Client: I have two sequences to discuss. The target is ArsD, the arsenical resistance operon transcriptional repressor, from the Asgard group; the stretch shown may be one domain of it: MKDIKKRKHKMNELIIFEMDLTGGTCGFPAPIPGLKPADQIRNELIRRNRIINNLKSTFNIEIERIFLKNVSFLNNEIVKNFIFNQGIDAMPVFLLDGNKIVHHGSFPDLDIISQILSKEIPKKSE
The starting binder is a 66-residue minibinder: SPEEERALSIAQQLLMFGDDHLEEALRRIEELIENARGYSPEVRESLDFVRELVLLKIARIRARRQ

Computed backbone of the complex, before any changes:
């Protein structure tokens, strides 16, 4: 009885640490060498956004995205050290509840991320 | 500041350079760091982080190409 209200307000948090695929807003004078075509970037952004929206629908979870150009990106020592040791290819990094990296190195499809999260947190509707 | 925001955006773009262009990315991030001596400690730390990631990737590519 005593912990029912705490469980009702207890919400898991997922933070996704990413690079901005659009290349940012700076006045960089030349195209970024090796950047993917604009249509591929747009489709990937749409895919990621759909996945995030579906995860919020499926789990009682808060989702935040932090991009490298944001100074707060380095505030989490676990993720900072992880990326430093693994390199650029470690991104995106999926950090659960501020202390557990549950996935890195790709933005996987919904079913894969859902399987990963199901091991850690209960779904909203059964 | 606008100048600091621009520097962080450029730094992220330099990380997106293709493997054959990472030495250019290194030169460019070192130039950004040189010009950042008056920026906040958080911005300078972020620029240094990018530099280290570029260096790590260059080292890995050089090891594979030996």
């Amino acid at each position: 009885m005593k912990d029912i209200k705490k469980r009702k307000h207890k919400m898991n948090e997922l933070i996704i640490f990413e690079m901005d695929l659009t290349g940012g807003t700076c006045g960089f004078p030349a195209p970024i060498p090796g950047l993917k075509p604009a249509d591929q970037i747009r489709n990937e952004l749409i895919r990621r956004n759909r996945i995030i929206n579906n995860l919020k629908s499926t789990f009682n979870i808060e989702i935040e995205r932090i991009f490298l150009k944001n100074v707060s990106f380095l505030n989490n020592e676990i993720v900072k050290n992880f990326i430093f040791n693994q390199g650029i290819d470690a991104m995106p990094v999926f950090l659960l509840d501020g202390n557990k990296i549950v996935h890195h190195g790709s933005f996987p499809d919904l079913d894969i991320i859902s399987q990963i999260l199901s091991k850690e947190i209960p779904k909203k509707s059964e | 500041s606008p100048e600091e925001e621009r520097a962080l955006s450029i730094a992220q773009q330099l990380l997106m350079f293709g493997d054959d262009h990472l030495e250019e990315a290194l030169r460019r991030i070192e130039e950004l760091i040189e010009n950042a001596r008056g920026y906040s400690p958080e911005v300078r730390e972020s620029l240094d982080f990018v530099r280290e990631l570029v260096l790590l990737k260059i080292a890995r590519i050089r090891a594979r190409r030996q």
Where on the target does the binder sit?

Consultant: It covers a mixed surface. One part is loop: Met19 to Gly24, then Ile32 to Leu35. Another is a helical face with Val71, Phe73, Leu74, Lys80, Ile83 and Phe84, running on to Gln86, Ile88 and Asp89. Leu68 and Lys69 lie between them. The binder's helix 1 and the loop after it face the loop side, while its helix 3 lies along the helical side. The effects described here are what a structure prediction model expects, and real binding may differ.

Client: Take the starting design as the reference. The first mutant carries Leu53→Val, in helix 3. What happens?

Consultant: The replacement is computed to be strongly unfavorable, so the reference stays. Leu53 packs against the target's Ile83 and Gly87. With Val53 the model no longer settles on a confident placement, so there are no new contacts to read. Valine is also nonpolar but shorter, and may fill this spot less well.

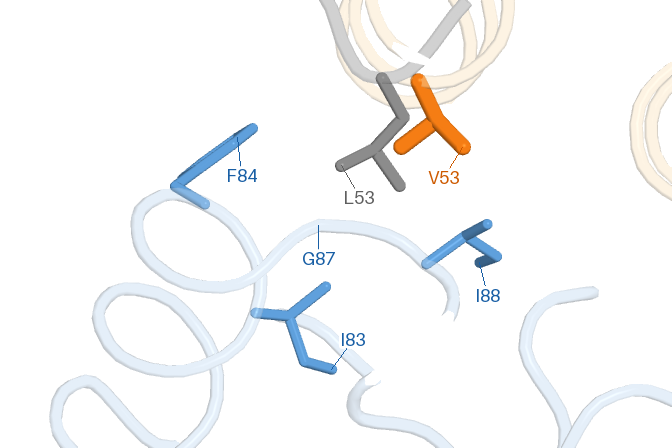
Leu53→Val, with the old side chain in gray, the new one in orange and target residues Ile83, Phe84, Gly87 and Ile88 in blue. In every panel, a dashed line is a polar contact in that particular model; only those that persist from model to model count as bonds in the text.

Client: Next is Gln13→Ile, in helix 1.

Consultant: Computed binding stays about level, and the reference is kept. Gln13 hydrogen-bonds through its side chain to the backbone of the target's Gly23 and touches Gly23, Phe28 and Ile32. Ile13 keeps all three neighbors but gives up the hydrogen bond. Better nonpolar matching may offset that loss.

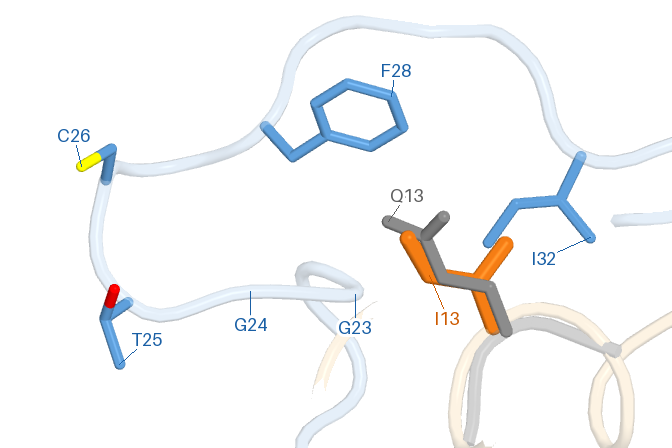
Gln13→Ile beside target residues Gly23, Gly24, Thr25, Cys26, Phe28 and Ile32.

Client: And Leu15→Lys, also in helix 1?

Consultant: Computed binding goes down sharply, and the reference is unchanged. Leu15 rests on the target's Leu68 and Ile88, both nonpolar. The Lys15 mutant has no reliable predicted pose. A likely reason is that a charged side chain is poorly suited to such greasy neighbors.

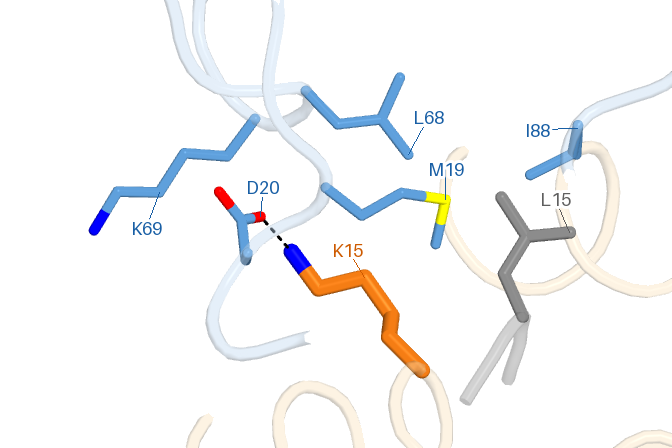
Leu15→Lys near target residues Met19, Asp20, Leu68, Lys69 and Ile88.

Client: What about Phe17→Tyr, in the loop after helix 1?

Consultant: It makes almost no computed difference, so the reference remains. Phe17 touches the target's Phe28, Ile32 and Pro33; Tyr17 holds on to Ile32 and Pro33 only. The binder's Leu14 and Arg28 also lose their contact with the target's Phe28. Tyrosine is still aromatic, which may be enough here.

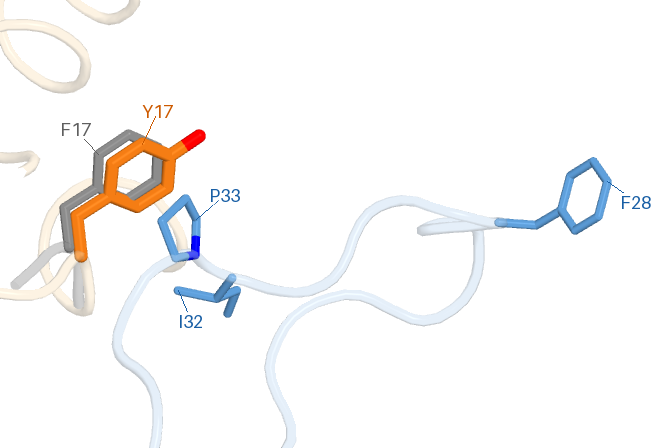
Phe17→Tyr against target residues Phe28, Ile32 and Pro33.

Client: The next mutant has Met16→Phe, in helix 1.

Consultant: Again the prediction is roughly neutral, and the reference is not replaced. Met16 packs against Met19, Leu21 and Gly23 of the target. Phe16 keeps Met19 and Gly23 but loses Leu21. Both side chains are large and nonpolar, which fits the small effect.

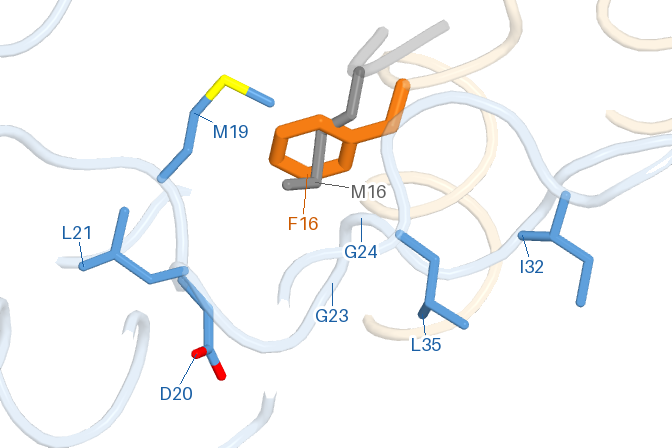
Met16→Phe with target residues Met19, Asp20, Leu21, Gly23, Gly24, Ile32 and Leu35.

Client: Glu52→Gln, in helix 3?

Consultant: Computed binding is essentially unchanged, so the reference carries on. Glu52 lies against the target's Phe84, and Gln52 does the same. Elsewhere, the binder's Met16 picks up Leu35. Glu52 has no charged partner on the target, so removing its charge plausibly costs little.

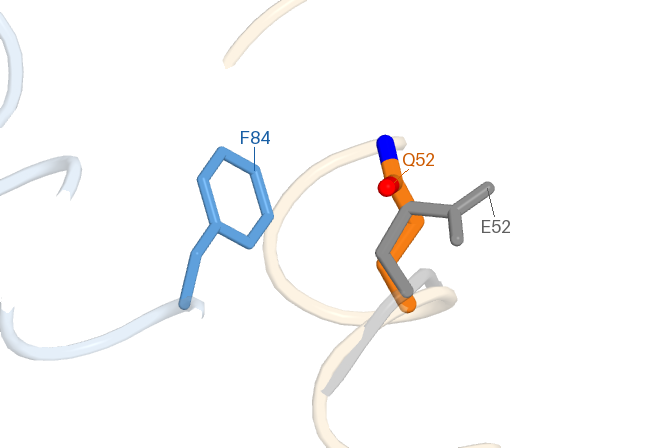
Glu52→Gln at target residue Phe84.

Client: Then Val43→Ala, at the start of helix 3.

Consultant: No clear computed change, and the reference holds. Val43 makes only light contact with the target's Val71, as does Ala43. The binder's Leu8 gains contact with Val71, and Met16 with Leu35. Trimming a side chain that does so little would be expected to matter little.

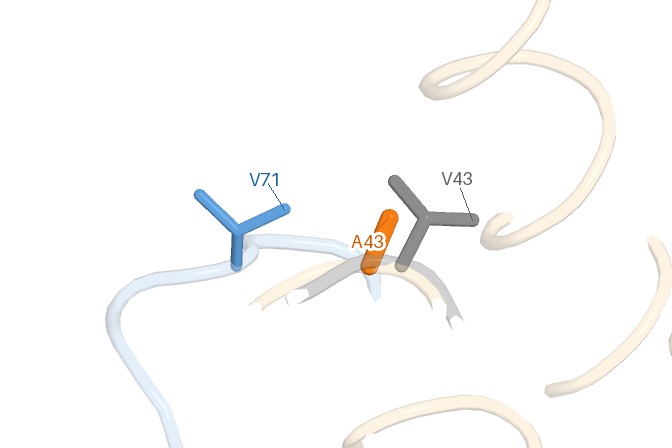
Val43→Ala near target residue Val71.

Client: Phe49→Pro, in the middle of helix 3?

Consultant: This replacement is computed to be very unfavorable, and the reference is retained. Phe49 reaches Leu68, Leu74, Lys80, Ile83 and Phe84 of the target. With Pro49 the predicted complex loses its confident arrangement. Proline removes the aromatic ring and tends to disrupt helices, so either could be to blame.

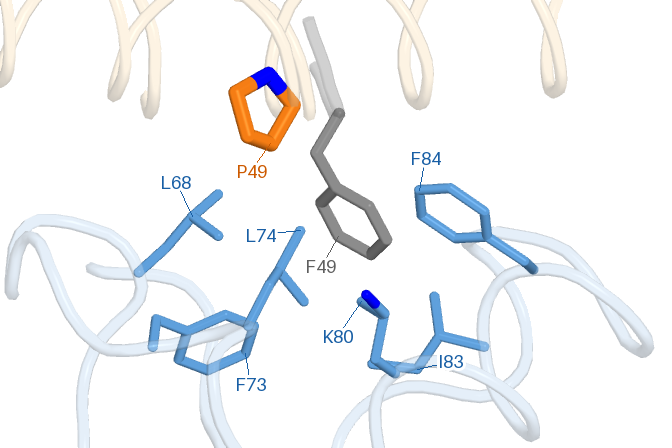
Phe49→Pro facing target residues Leu68, Phe73, Leu74, Lys80, Ile83 and Phe84.

Client: Back to position 53, this time with Leu53→Gln.

Consultant: Computed binding goes down, though less severely than with Val53, and the reference stays. Gln53 touches Gly87 and Ile88 and hydrogen-bonds to the backbone of Ile88, but it loses Ile83. Phe49 also gains Ile88, and Leu8 gains Val71, while Ile10, Leu14 and Phe17 all lose the target's Phe28. The new hydrogen bond seemingly does not repay the swap of a nonpolar side chain for a polar one.

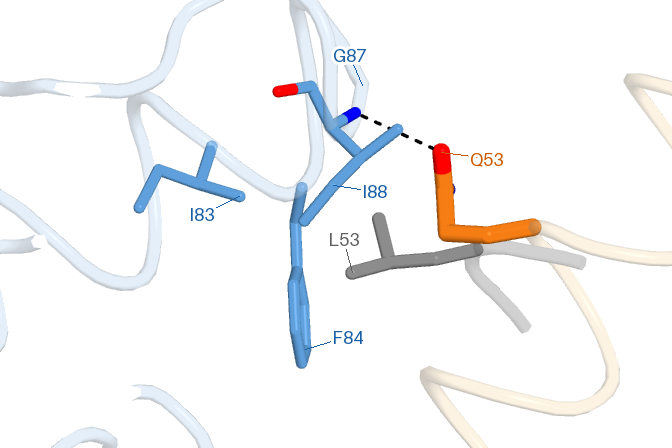
Leu53→Gln with target residues Ile83, Phe84, Gly87 and Ile88.

Client: Ser9→Ala, in helix 1?

Consultant: The model sees little to choose between the two, so the reference is kept. Ser9 lightly touches Gly23, Cys26 and Lys69 of the target; Ala9 lightly touches Gly23, Thr25 and Lys69. The binder's Ile10 loses Phe28. Both side chains are small, in keeping with the small effect.

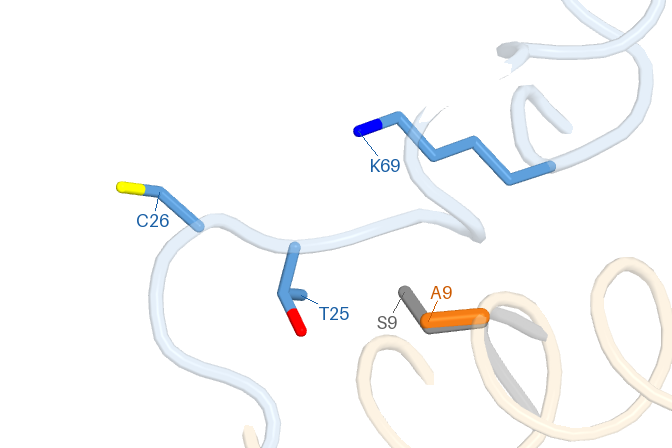
Ser9→Ala close to target residues Thr25, Cys26 and Lys69.

Client: Position 13 again, now as Gln13→Val.

Consultant: Computed binding is about the same, as with Ile13, and the reference does not move. Val13 gives up the hydrogen bond to the Gly23 backbone, keeps Gly23, Phe28 and Ile32, and adds Gly24. The retained nonpolar contacts may once more balance the lost polar one.

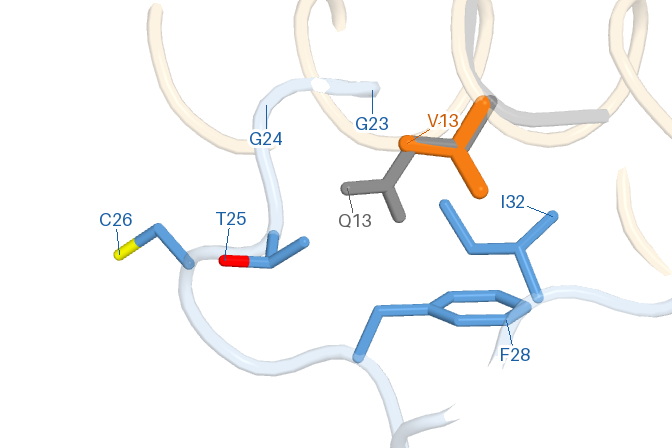
Gln13→Val among target residues Gly23, Gly24, Thr25, Cys26, Phe28 and Ile32.

Client: Gly18→Trp, in the loop after helix 1?

Consultant: That comes out near neutral, leaving the reference in place. Gly18 shares a backbone-to-backbone hydrogen bond with the target's Pro33. Trp18 loses it but packs against Phe28 and Pro33. Nearby, Phe17 trades Phe28 for Gly23, Gly34 and Leu35, and Gln13 loses Ile32. The large new aromatic surface may roughly pay for what is lost.

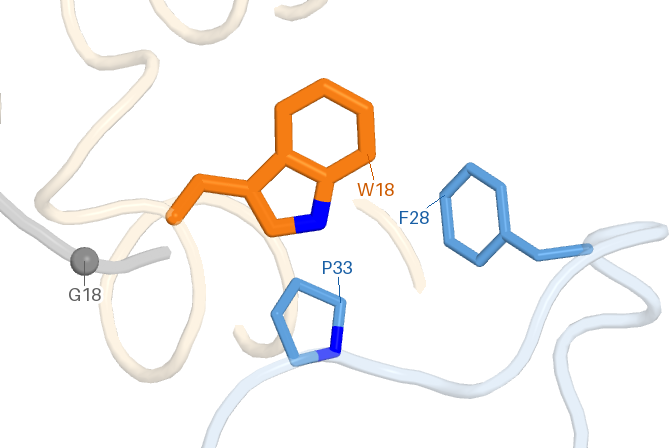
Gly18→Trp, the old binder laid onto the new pose, with target residues Phe28 and Pro33.

Client: Another at position 49: Phe49→Met.

Consultant: It is computed to be unfavorable, less drastically than Pro49, and the reference survives. Met49 touches Phe73, Leu74 and Phe84, but no longer Leu68, Lys80 or Ile83. Met16 gains Asp20. Methionine is nonpolar but lacks the aromatic ring, which may be what this pocket misses.

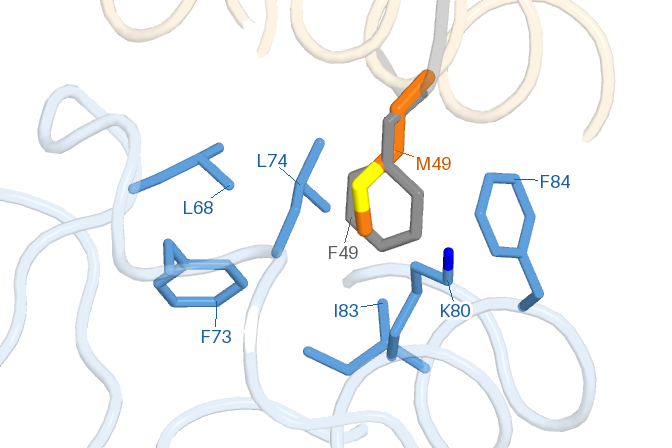
Phe49→Met with target residues Leu68, Phe73, Leu74, Lys80, Ile83 and Phe84.

Client: Now Gln12→Glu, in helix 1.

Consultant: Computed binding goes up, and this mutant becomes the new reference. Gln12 packs on Met19, Asp20 and Leu68 and hydrogen-bonds to the backbone of Asp20. Glu12 keeps all of that, adds contact with Lys69, and also hydrogen-bonds to the backbone of Leu68 and Lys69. It sits close to Asp20, a like charge that should count against it; the extra hydrogen bonds and the nearby positive Lys69 plausibly outweigh that.

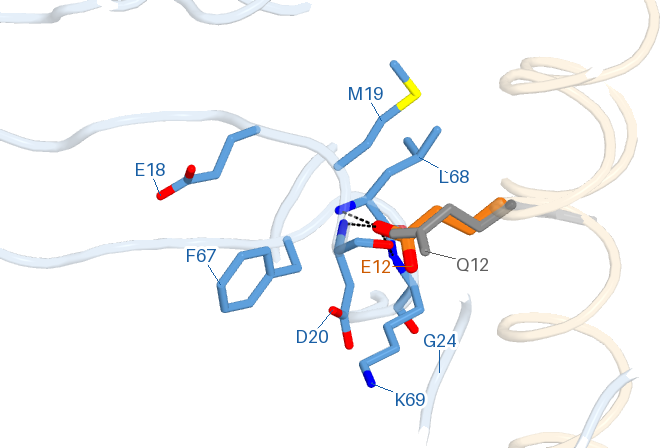
Gln12→Glu with target residues Glu18, Met19, Asp20, Gly24, Phe67, Leu68 and Lys69.

Client: With Glu12 in place, what does Leu53→Arg do?

Consultant: It is computed to be strongly unfavorable, so the Glu12 design remains the reference. There Leu53 packs on Ile83, Gly87 and Ile88. With Arg53 the model finds no dependable placement. A long, charged side chain is probably a poor match for this largely nonpolar spot.

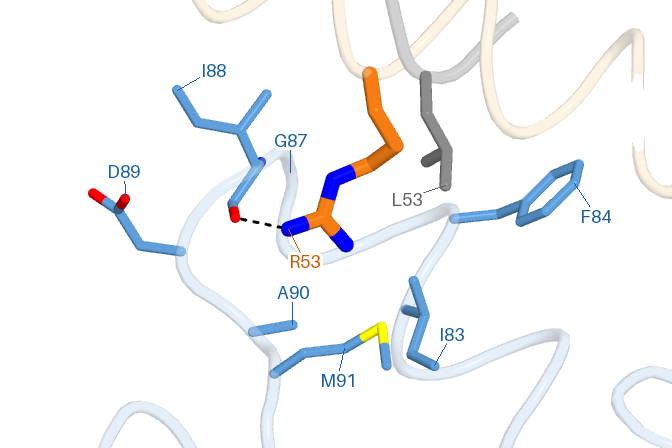
Leu53→Arg near target residues Ile83, Phe84, Gly87, Ile88, Asp89, Ala90 and Met91.

Client: Lys57→Tyr, one helical turn further along?

Consultant: Computed binding falls steeply, and the reference is unchanged. Lys57 packs on the target's Ile88 and forms a salt bridge with Asp89. Tyr57 still packs on Ile88, but the salt bridge is gone. Losing that charge pairing is the likeliest reason.

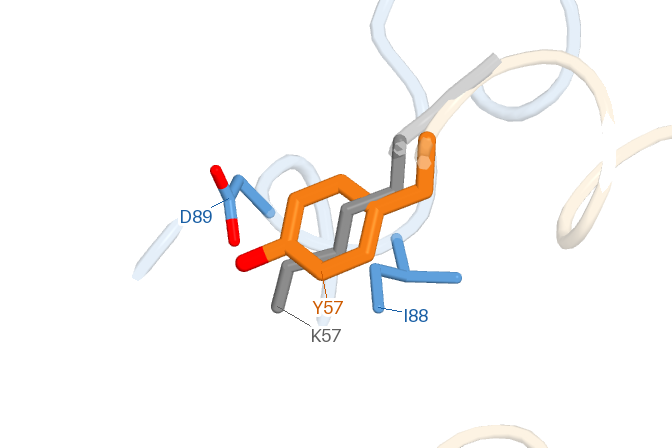
Lys57→Tyr at target residues Ile88 and Asp89.

Client: Leu56→Lys, right next to it?

Consultant: This one is computed to be favorable and becomes the reference, alongside Glu12. The contacts do not explain why. Leu56 and Lys56 both make only light contact with Phe84, Asn85, Gln86 and Gly87. Meanwhile Glu42 loses Val71, and Arg60 loses its hydrogen bond to the Asn85 backbone.

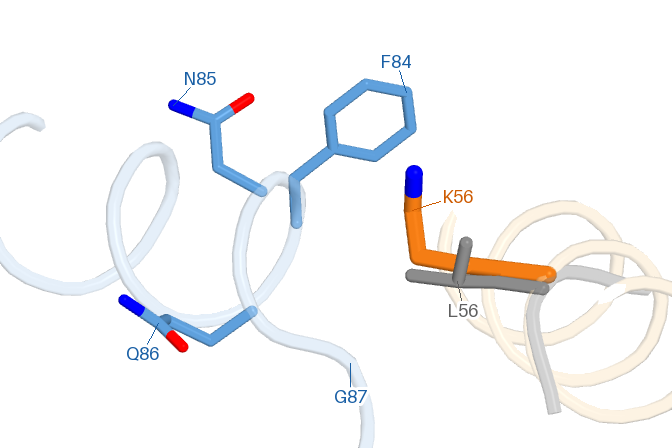
Leu56→Lys beside target residues Phe84, Asn85, Gln86 and Gly87.

Client: And Leu15→Ala, on top of Glu12 and Lys56?

Consultant: Computed binding rises again, and the reference now carries Ala15 too. Leu15 packs on Met19, Leu68 and Ile88; Ala15 only grazes them. In exchange, the binder's Val50 comes to rest on Leu68. The smaller side chain may make room for that.

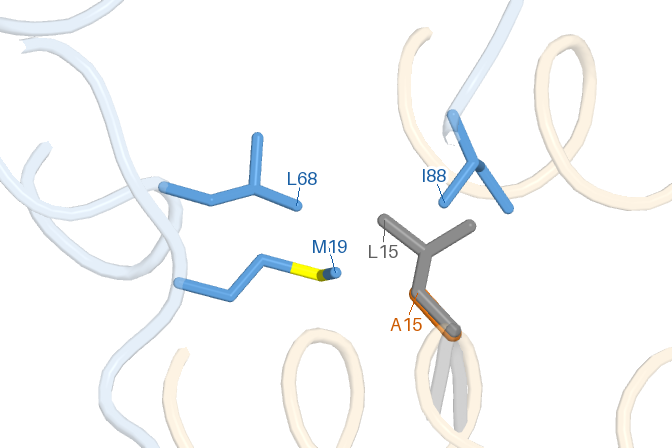
Leu15→Ala with target residues Met19, Leu68 and Ile88.

Client: Which design is best overall?

Consultant: This last one, with Glu12, Ala15 and Lys56. It is predicted to be far better than the starting design, with a confident interface. Its sequence is: SPEEERALSIAEQLAMFGDDHLEEALRRIEELIENARGYSPEVRESLDFVRELVLKKIARIRARRQ

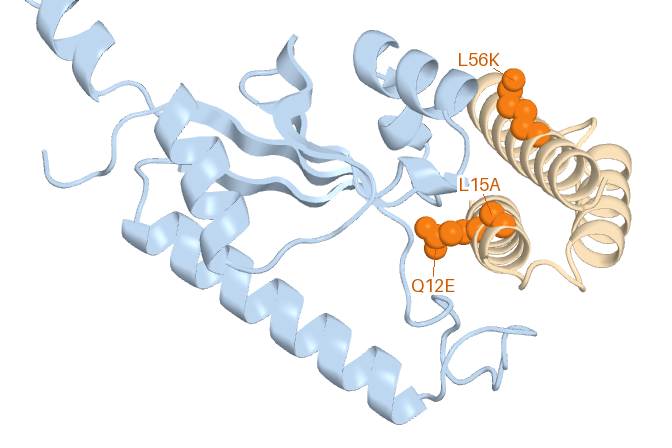
The whole final complex, target in pale blue and binder in pale orange, with the side chains that differ from the start as orange spheres.

Client: So what does this target want from a binder?

Consultant: The predictions favor a nonpolar anchor in helix 3. Position 49 wants phenylalanine, against Leu68, Leu74, Ile83 and Phe84; methionine is weaker and proline much worse. Position 53 wants leucine, since valine, glutamine and arginine all lose ground. Position 57 favors a positive charge to pair with Asp89, and tyrosine does not replace it.

In helix 1, position 12 favors glutamate, which hydrogen-bonds to the backbone around Leu68 and Lys69. Position 15 favors a small nonpolar residue: alanine helps and lysine hurts, though alanine is tried only with Glu12 and Lys56 present. Lysine at position 56 helps for reasons the contacts leave open.

Other positions look tolerant of the replacements tried: 9, 13, 16, 17, 18, 43 and 52. Contacts with the target's Phe28 also seem dispensable, as several neutral mutants lose some of them and the final design has none. The main things to avoid are charge at positions 15 and 53, proline within helix 3, and loss of the positive charge at 57.